User: The target is an ANTAR domain-containing protein from Actinomycetes: MESTFEAVRAEALFASTLQMSQSPADADVRAAVTMTLRGIGVQGCVARVATEFGDHPETASPRMHWALRMIHHAYAESCTPEVFNAPRAALA
The starting design is a 93-residue minibinder: SEAEARRAIREFRILEREFRRGIRKLRRAKRRRRGDDDDREIRRLIKELFEIMRKLGRLLSKLRKRFGSEEARKAVSIVRVALFIMFVLFPDA

A model of the two together, with the target as the first chain:
């Protein structure tokens, strides 16, 4: 279920006006997500994502990779590096 | 109008079928990946998915005005599956 919220948030960040070069702080990322969802909704965000991937896939792909990384960081409950060493089965 | 809604649903169903067919071809090509011919086919199939995504994006804009949330929800789901495939299954493309 968390992956669904992650997708919504990443799509909203993708559709926002925030630029990759700004290296925004977590609070700026969360604000951009909120403002964009308020402005054009989930369907609006997804429509922009789909159109950009169809029209400009070479720029859309790195932007979505960036958006996923930023969402992981801005909404992570833990930032510990032990993810690969800890037993992941308890989370699945 | 009613005719516009019917046409949009028809177009959506065509895109849905093309998407499912493309995914099957991609899975088969990935499973057989042994040489340059398979890599070239994977690239071509990814390009076809980009075209489907572009058409869905334009159609989804129409769905916001023409359809209830059910059809729009299905289109959103297809776009998200396409993103999953591109970023998880074929991250190099």
């Amino acid at each position: 279920m968390e992956s669904t919220f992650e997708a919504v948030r990443a799509e909203a960040l993708f559709a926002s006006t925030l630029q990759m070069s700004q290296s925004p702080a977590d609070a700026d990322v969360r604000a951009a997500v909120t403002m964009t969802l308020r402005g054009i909704g989930v369907q609006g965000c997804v429509a922009r994502v789909a159109t950009e991937f169809g029209d400009h896939p070479e720029t859309a792909s790195p932007r979505m990779h960036w958006a996923l990384r930023m969402i992981h960081h801005a909404y992570a409950e833990s930032c510990t590096p032990e993810v690969f060493n800890a037993p992941r089965a308890a989370l699945a | 109008s009613e005719a516009e809604a019917r046409r949009a649903i028809r177009e959506f169903r065509i895109l849905e079928r093309e998407f499912r067919r493309g995914i099957r071809k991609l899975r088969r090509a990935k499973r057989r990946r042994r040489g340059d011919d398979d890599d070239r086919e994977i690239r071509r199939l990814i390009k076809e998915l980009f075209e489907i995504m572009r058409k869905l994006g334009r159609l989804l804009s129409k769905l916001r005005k023409r359809f209830g949330s059910e059809e729009a929800r299905k289109a959103v789901s297809i776009v998200r599956v396409a993103l999953f495939i591109m970023f998880v299954l074929f991250p190099d493309a």
Where do they meet?

Model: The binder's second and third helices lie against a helical surface running from Gln43 to Leu68 of the target, and also reach its Glu11. All structures and outcomes here are computed, and none is confirmed by experiment.

User: What does the first trial, R80E, do to the binder?

Model: R80E is predicted to weaken binding. The binder's Arg80, on helix 3, forms a salt bridge with target Glu11. Glutamate would put two negative charges together, which may explain why the variant cannot be placed reliably. The starting design remains the current lead.

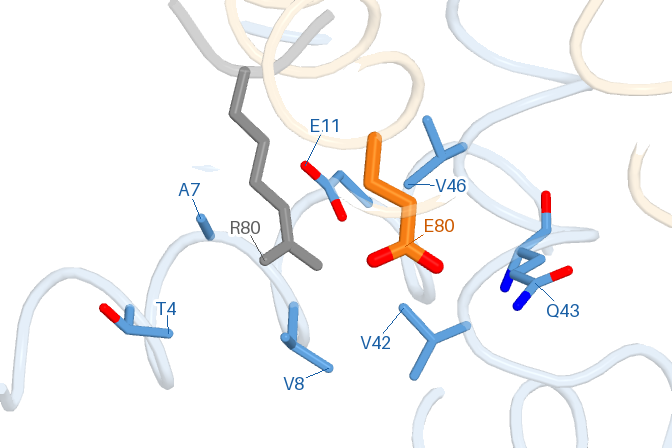
R80E overlaid on the earlier pose, with the old side chain gray, the new one orange, and target residues including Val8, Glu11 and Val42 blue. The close-ups each come from a single predicted structure, whose polar contacts are dashed; the text counts only contacts that most of the models share.

User: What about G57L, on helix 2?

Model: Predicted affinity falls with G57L. Binder Gly57 only grazes target Ala47, Ala50 and Thr51, and the leucine variant has no dependable pose. Glycine's lack of a side chain probably lets the helices approach closely, so it stays.

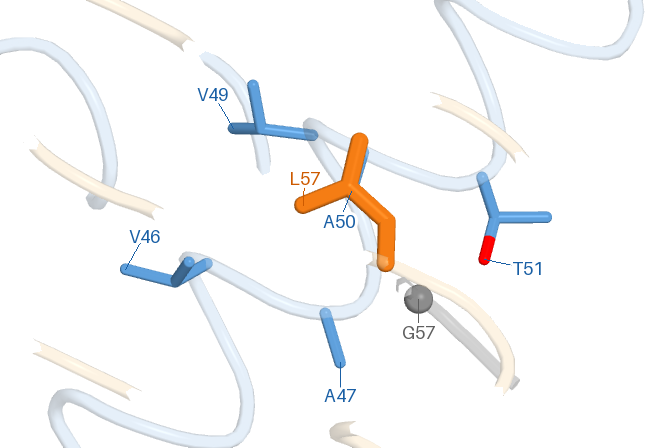
G57L laid onto the earlier pose, beside target Ala47, Ala50 and Thr51.

User: And F50Y, on the same helix?

Model: F50Y is expected to enhance affinity, and this variant becomes the current lead. Both rings rest against target Pro57. Tyrosine keeps the aromatic surface and adds a hydroxyl, but the contacts do not explain the gain.

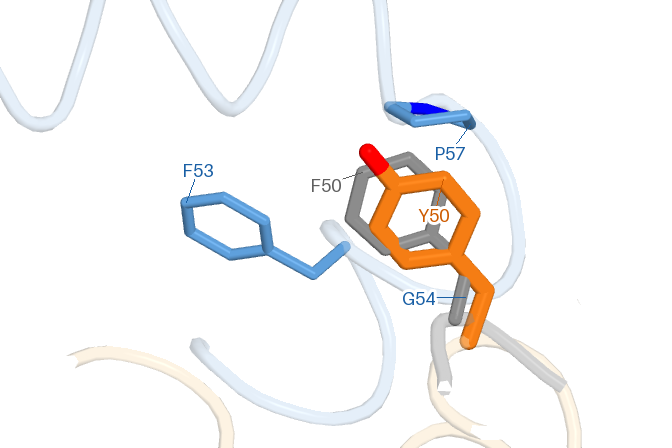
F50Y with target Phe53, Gly54 and Pro57.

User: How does R54Q fare?

Model: R54Q is predicted to diminish binding sharply and is discarded. Binder Arg54 lies against target Gly54 and forms a salt bridge with target Asp55. Shorter, neutral glutamine cannot supply that charge pairing, a likely reason the variant's placement becomes uncertain.

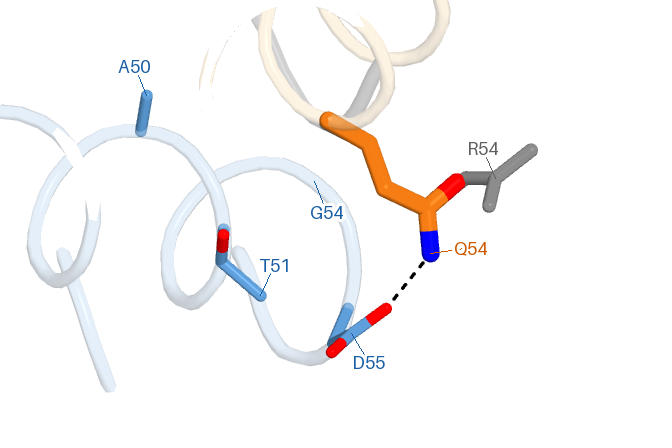
R54Q near target Thr51, Gly54 and Asp55.

User: What happens with R64M, farther along helix 2?

Model: The R64M variant is expected to be a weaker binder. In the current lead, Arg64 donates a hydrogen bond to the backbone of target Ile40. Methionine touches target Gln43 and Gly44 but cannot replace that bond, and binder Met53 and Met86 lose contact with target Phe53. Arginine is retained.

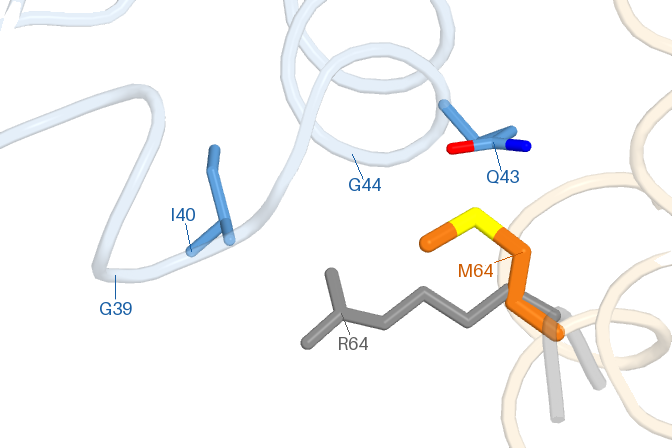
R64M beside target Ile40, Gln43 and Gly44.

User: What does M53L do?

Model: M53L is predicted to strengthen binding greatly and joins F50Y in the current lead. Like methionine, leucine sits against target Ala50 and Phe53. Binder Tyr50 now also reaches target Phe53 and Gly54, and binder Leu60 gains a backbone hydrogen bond with target Gln43, although binder Met86 leaves target Phe53. The branched, less flexible leucine may seat the whole helix more snugly.

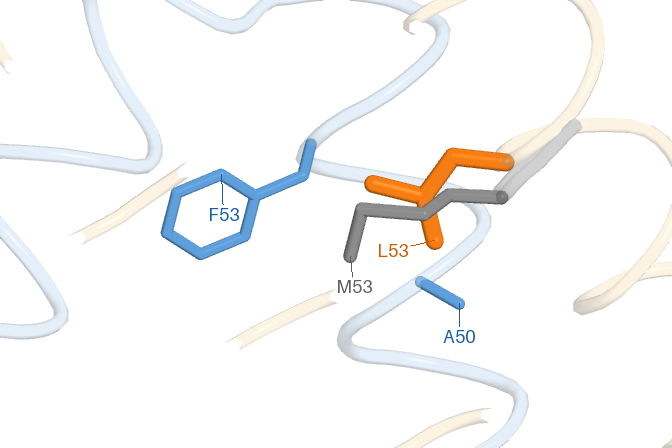
M53L with target Ala50 and Phe53.

User: How about Y50R?

Model: Predicted affinity falls steeply with Y50R, so tyrosine stays. Binder Tyr50 covers target Phe53, Gly54 and Pro57, whereas arginine keeps only the proline contact. A flat ring seems to suit this largely nonpolar patch better than a flexible, charged chain.

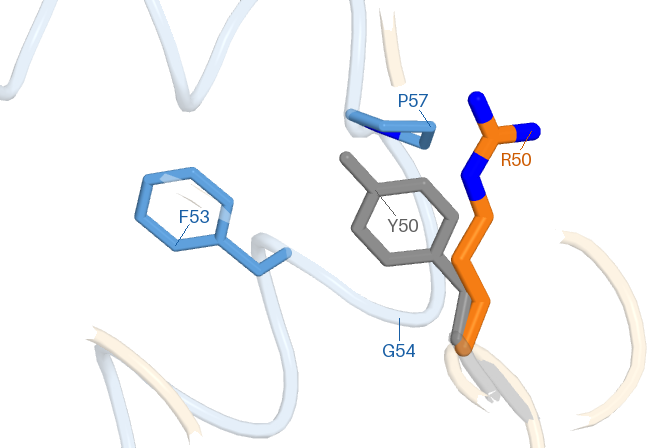
Y50R facing target Phe53, Gly54 and Pro57.

User: What comes of combining Y50K+G57P+I85F?

Model: Y50K+G57P+I85F is expected to reduce affinity severely and is dropped. No reliable pose emerges. In the binder, lysine removes the Tyr50 ring, proline may distort helix 2, and Ile85 on helix 3 has no consistent target contact to begin with. Their separate effects cannot be distinguished.

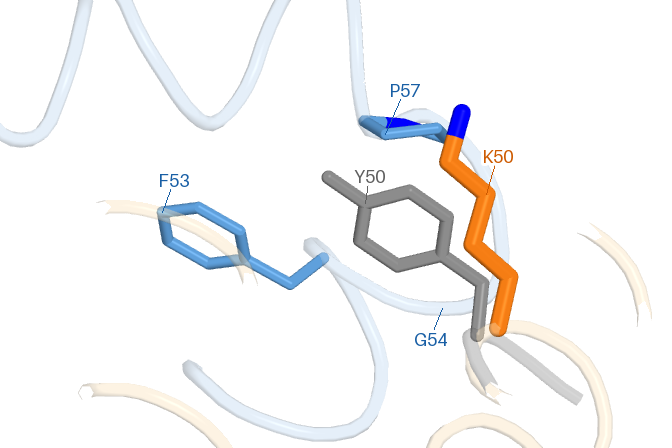
Y50K superimposed on the earlier pose, near target Phe53, Gly54 and Pro57.

User: And A72G+V79I+V88R, all on helix 3?

Model: A72G+V79I+V88R is predicted to boost binding, and all three enter the current lead. Binder Arg88 forms a salt bridge with Glu2 in a target loop, where valine has no steady partner. Binder Ile79 keeps valine's contact with target Val46, and position 72 still only brushes target Gln43.

Elsewhere, binder Arg64 trades packing against target Ile40 for Gly44, binder Leu60 loses its hydrogen bond, and binder Leu83 loses contact with target Ala50. The new charge pair is a plausible contributor, but no substitution is tested alone.

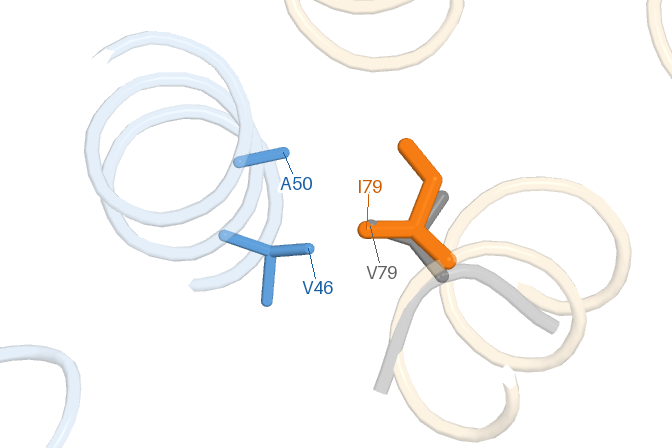
V79I beside target Val46 and Ala50.

User: What is the result of R54E+R58K+F87M?

Model: R54E+R58K+F87M is expected to give a much weaker binder and is set aside. Its pose is unresolved. Glutamate would face the like-charged target Asp55, while methionine removes the binder's Phe87 ring from among target Phe53, Ser61, Met64, His65 and Leu68. Either could matter, whereas binder Arg58 hardly meets target Thr51.

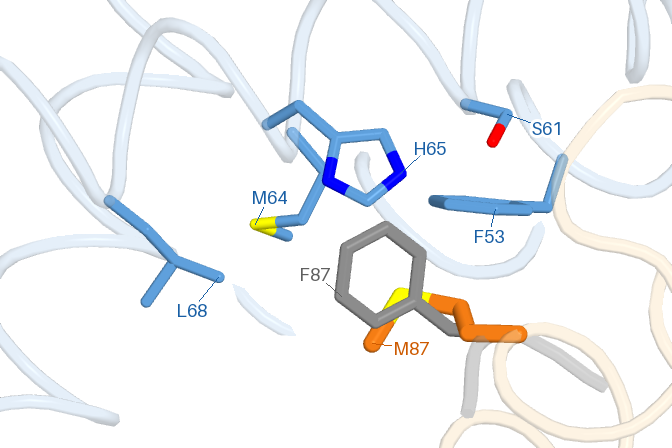
F87M laid onto the earlier pose, among target Phe53, Ser61, Met64, His65 and Leu68.

User: How does R54W+R58K+I79V compare with the current lead?

Model: R54W+R58K+I79V is predicted to weaken binding and is not kept. Binder Trp54 spreads over target Thr51, Gly54 and Asp55, binder Lys58 meets target Thr51, and binder Val79 still touches target Val46. The added packing may fail to repay the lost salt bridge, though the other substitutions could contribute.

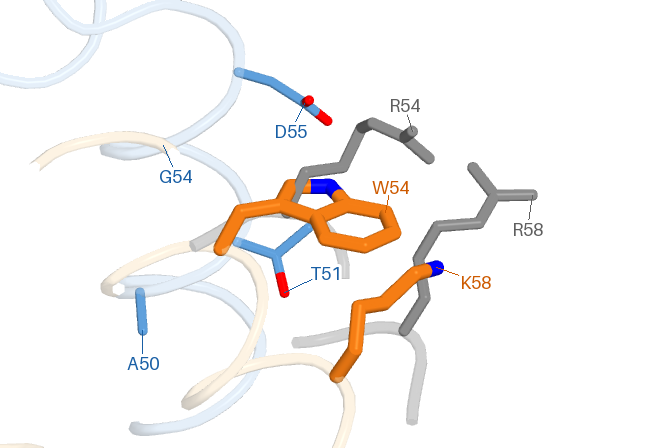
R54W and R58K near target Thr51, Gly54 and Asp55.

User: What about V76A, on helix 3?

Model: With V76A, predicted affinity falls. Binder Val76 contacts target Gln43 and Val46, but alanine reaches only the latter. Although binder Arg80 gains packing against target Glu11, alanine probably leaves this spot underfilled, and valine stays.

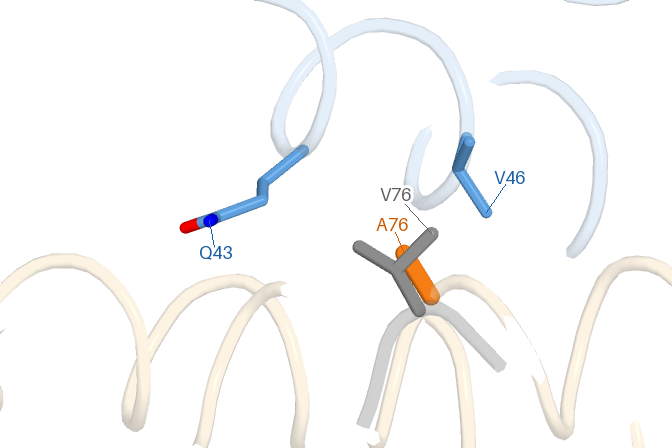
V76A with target Gln43 and Val46.

User: And L60N+I79V+F87Y?

Model: L60N+I79V+F87Y is predicted to diminish binding markedly, leaving the current lead in place. The variant has no trustworthy pose. Binder Leu60 normally covers target Gln43, Val46 and Ala47, a mostly nonpolar surface that asparagine may suit poorly. The smaller residue at 79 and the added hydroxyl at 87 could share the blame.

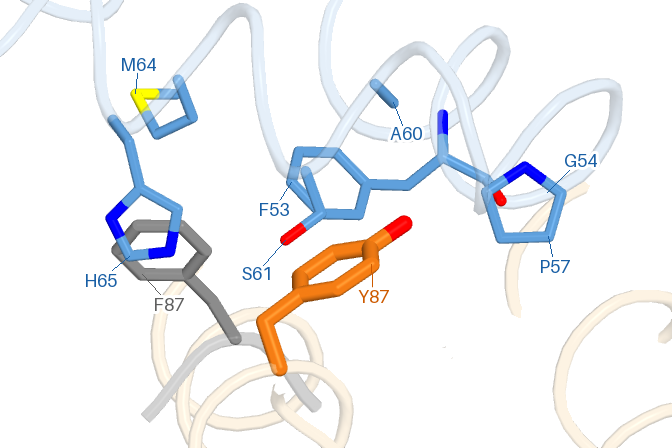
F87Y overlaid on the earlier pose, near target Phe53, Ser61, Met64 and His65.

User: What does L56M do?

Model: L56M leaves predicted affinity essentially unchanged. Neither side chain at this helix 2 position makes lasting contact with the target, which fits a neutral exchange of similar hydrophobic residues. The current lead keeps leucine.

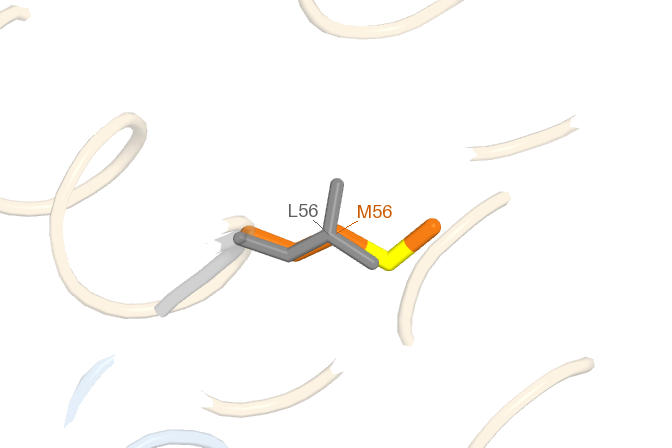
L56M, with no target residue close enough to be drawn.

User: How does G57A fare?

Model: G57A is expected to reduce affinity greatly, so glycine remains. Alanine adds just a methyl group opposite target Ala47, Ala50 and Thr51, yet the binder can no longer be positioned with confidence. Together with the leucine trial, this suggests there is no room for a side chain here.

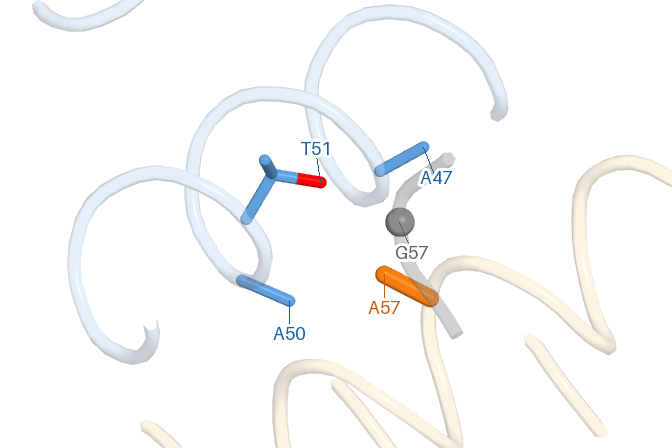
G57A placed on the earlier pose, opposite target Ala47, Ala50 and Thr51.

User: What happens with V76L+F84L+F87L?

Model: Predicted affinity falls sharply with V76L+F84L+F87L, and none is adopted. Binder Leu76 retains the contacts with target Gln43 and Val46, and position 84 has no steady partner either way. Binder Leu87 still meets target Phe53, Met64 and His65 but misses Ser61 and Leu68. The lost ring is the likeliest cause, though this trial does not isolate it.

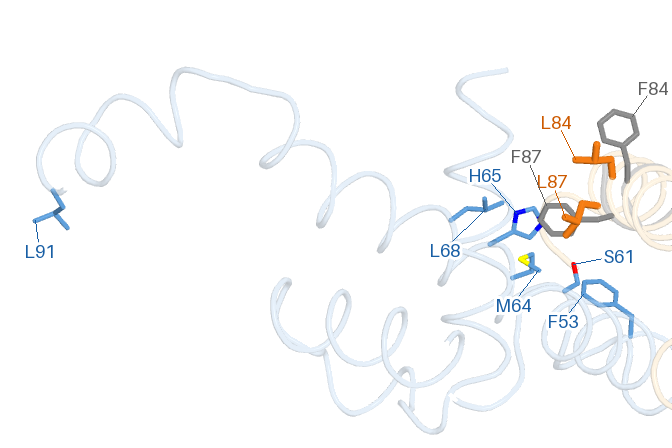
F87L and F84L with target residues including Phe53, Met64, His65 and Leu68.

User: What about Y50S+L53I+S61F, on helix 2?

Model: The Y50S+L53I+S61F variant is expected to be a far weaker binder and is dropped. Binder Ser50 only skims the patch that tyrosine covers, and binder Ile53 keeps target Ala50 but loses target Phe53. Binder position 61 scarcely reaches target Ala47 with either residue, and binder Arg64 loses target Gly44. Thinner packing around target Phe53 may account for much of this.

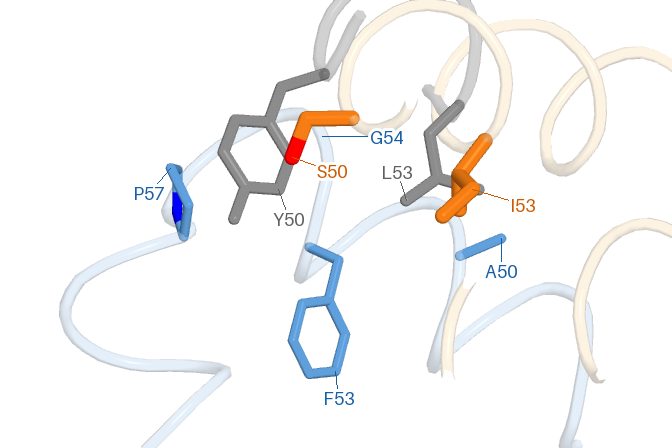
Y50S and L53I beside target Ala50, Phe53, Gly54 and Pro57.

User: And R64E?

Model: R64E is predicted to weaken binding, so arginine stays. Glutamate still touches target Gln43 but gives up target Gly44 and the hydrogen bond to the target's Ile40 backbone. Like methionine, it has no side-chain donor for a backbone carbonyl, which could explain both results.

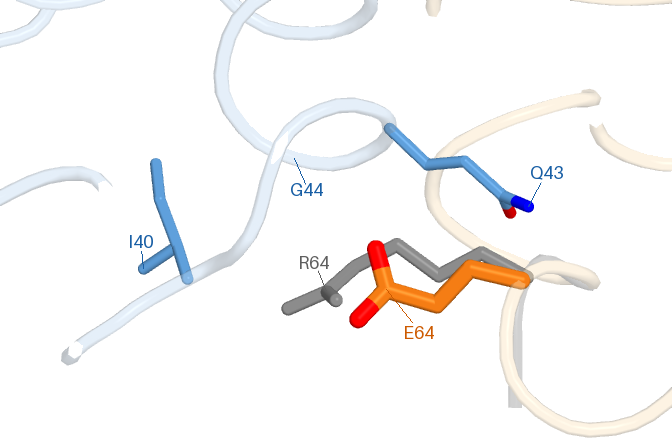
R64E near target Ile40, Gln43 and Gly44.

User: What does F87Y do on its own?

Model: F87Y is expected to reduce affinity and is not carried forward. Tyrosine keeps target Phe53, Met64 and Leu68 but loses Ser61 and His65, while binder Leu53 parts from target Ala50. The hydroxyl's bulk or polarity probably shifts the ring within its pocket.

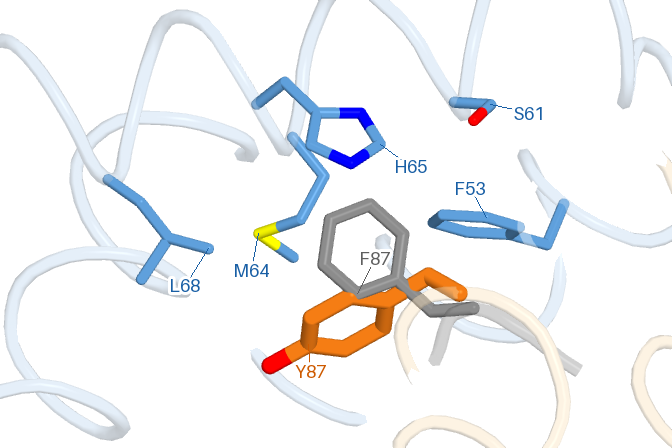
F87Y among target Phe53, Ser61, Met64, His65 and Leu68.

User: Which design is best overall?

Model: The design carrying F50Y+M53L+A72G+V79I+V88R is expected to be a much stronger binder than the start, and its interface is predicted with confidence.
Its sequence is: SEAEARRAIREFRILEREFRRGIRKLRRAKRRRRGDDDDREIRRLIKELYEILRKLGRLLSKLRKRFGSEEGRKAVSIIRVALFIMFRLFPDA

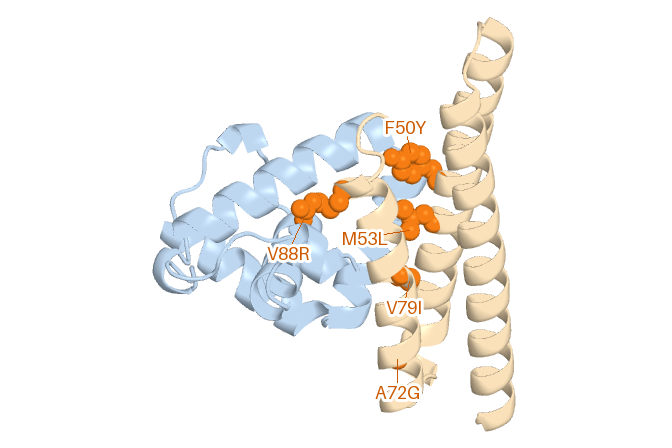
The final complex, with the target pale blue, the binder pale orange, and side chains that differ from the start as orange spheres.

User: What does this target want from a binder?

Model: The predictions favor a closely fitted hydrophobic center. The binder surrounds target Phe53 with aromatic Tyr50 and Phe87 and aliphatic Leu53 and Leu83, and covers target Val46 with its Leu60, Val76 and Ile79. Glycine is preferred at binder position 57, apparently because it lets the helices meet.

Around that center they favor arginines: binder Arg54, Arg80 and Arg88 pair with target Asp55, Glu11 and Glu2, respectively, and binder Arg64 bonds to the backbone of target Ile40. The binder's Gly72, Ile79 and Arg88 are supported only as a group.

On the binder, the predictions argue against removing the positive charge at 54 or 64, reversing it at 80, adding a side chain at 57, shrinking 76, giving up the ring at 50, or replacing the phenylalanine at 87, even with tyrosine.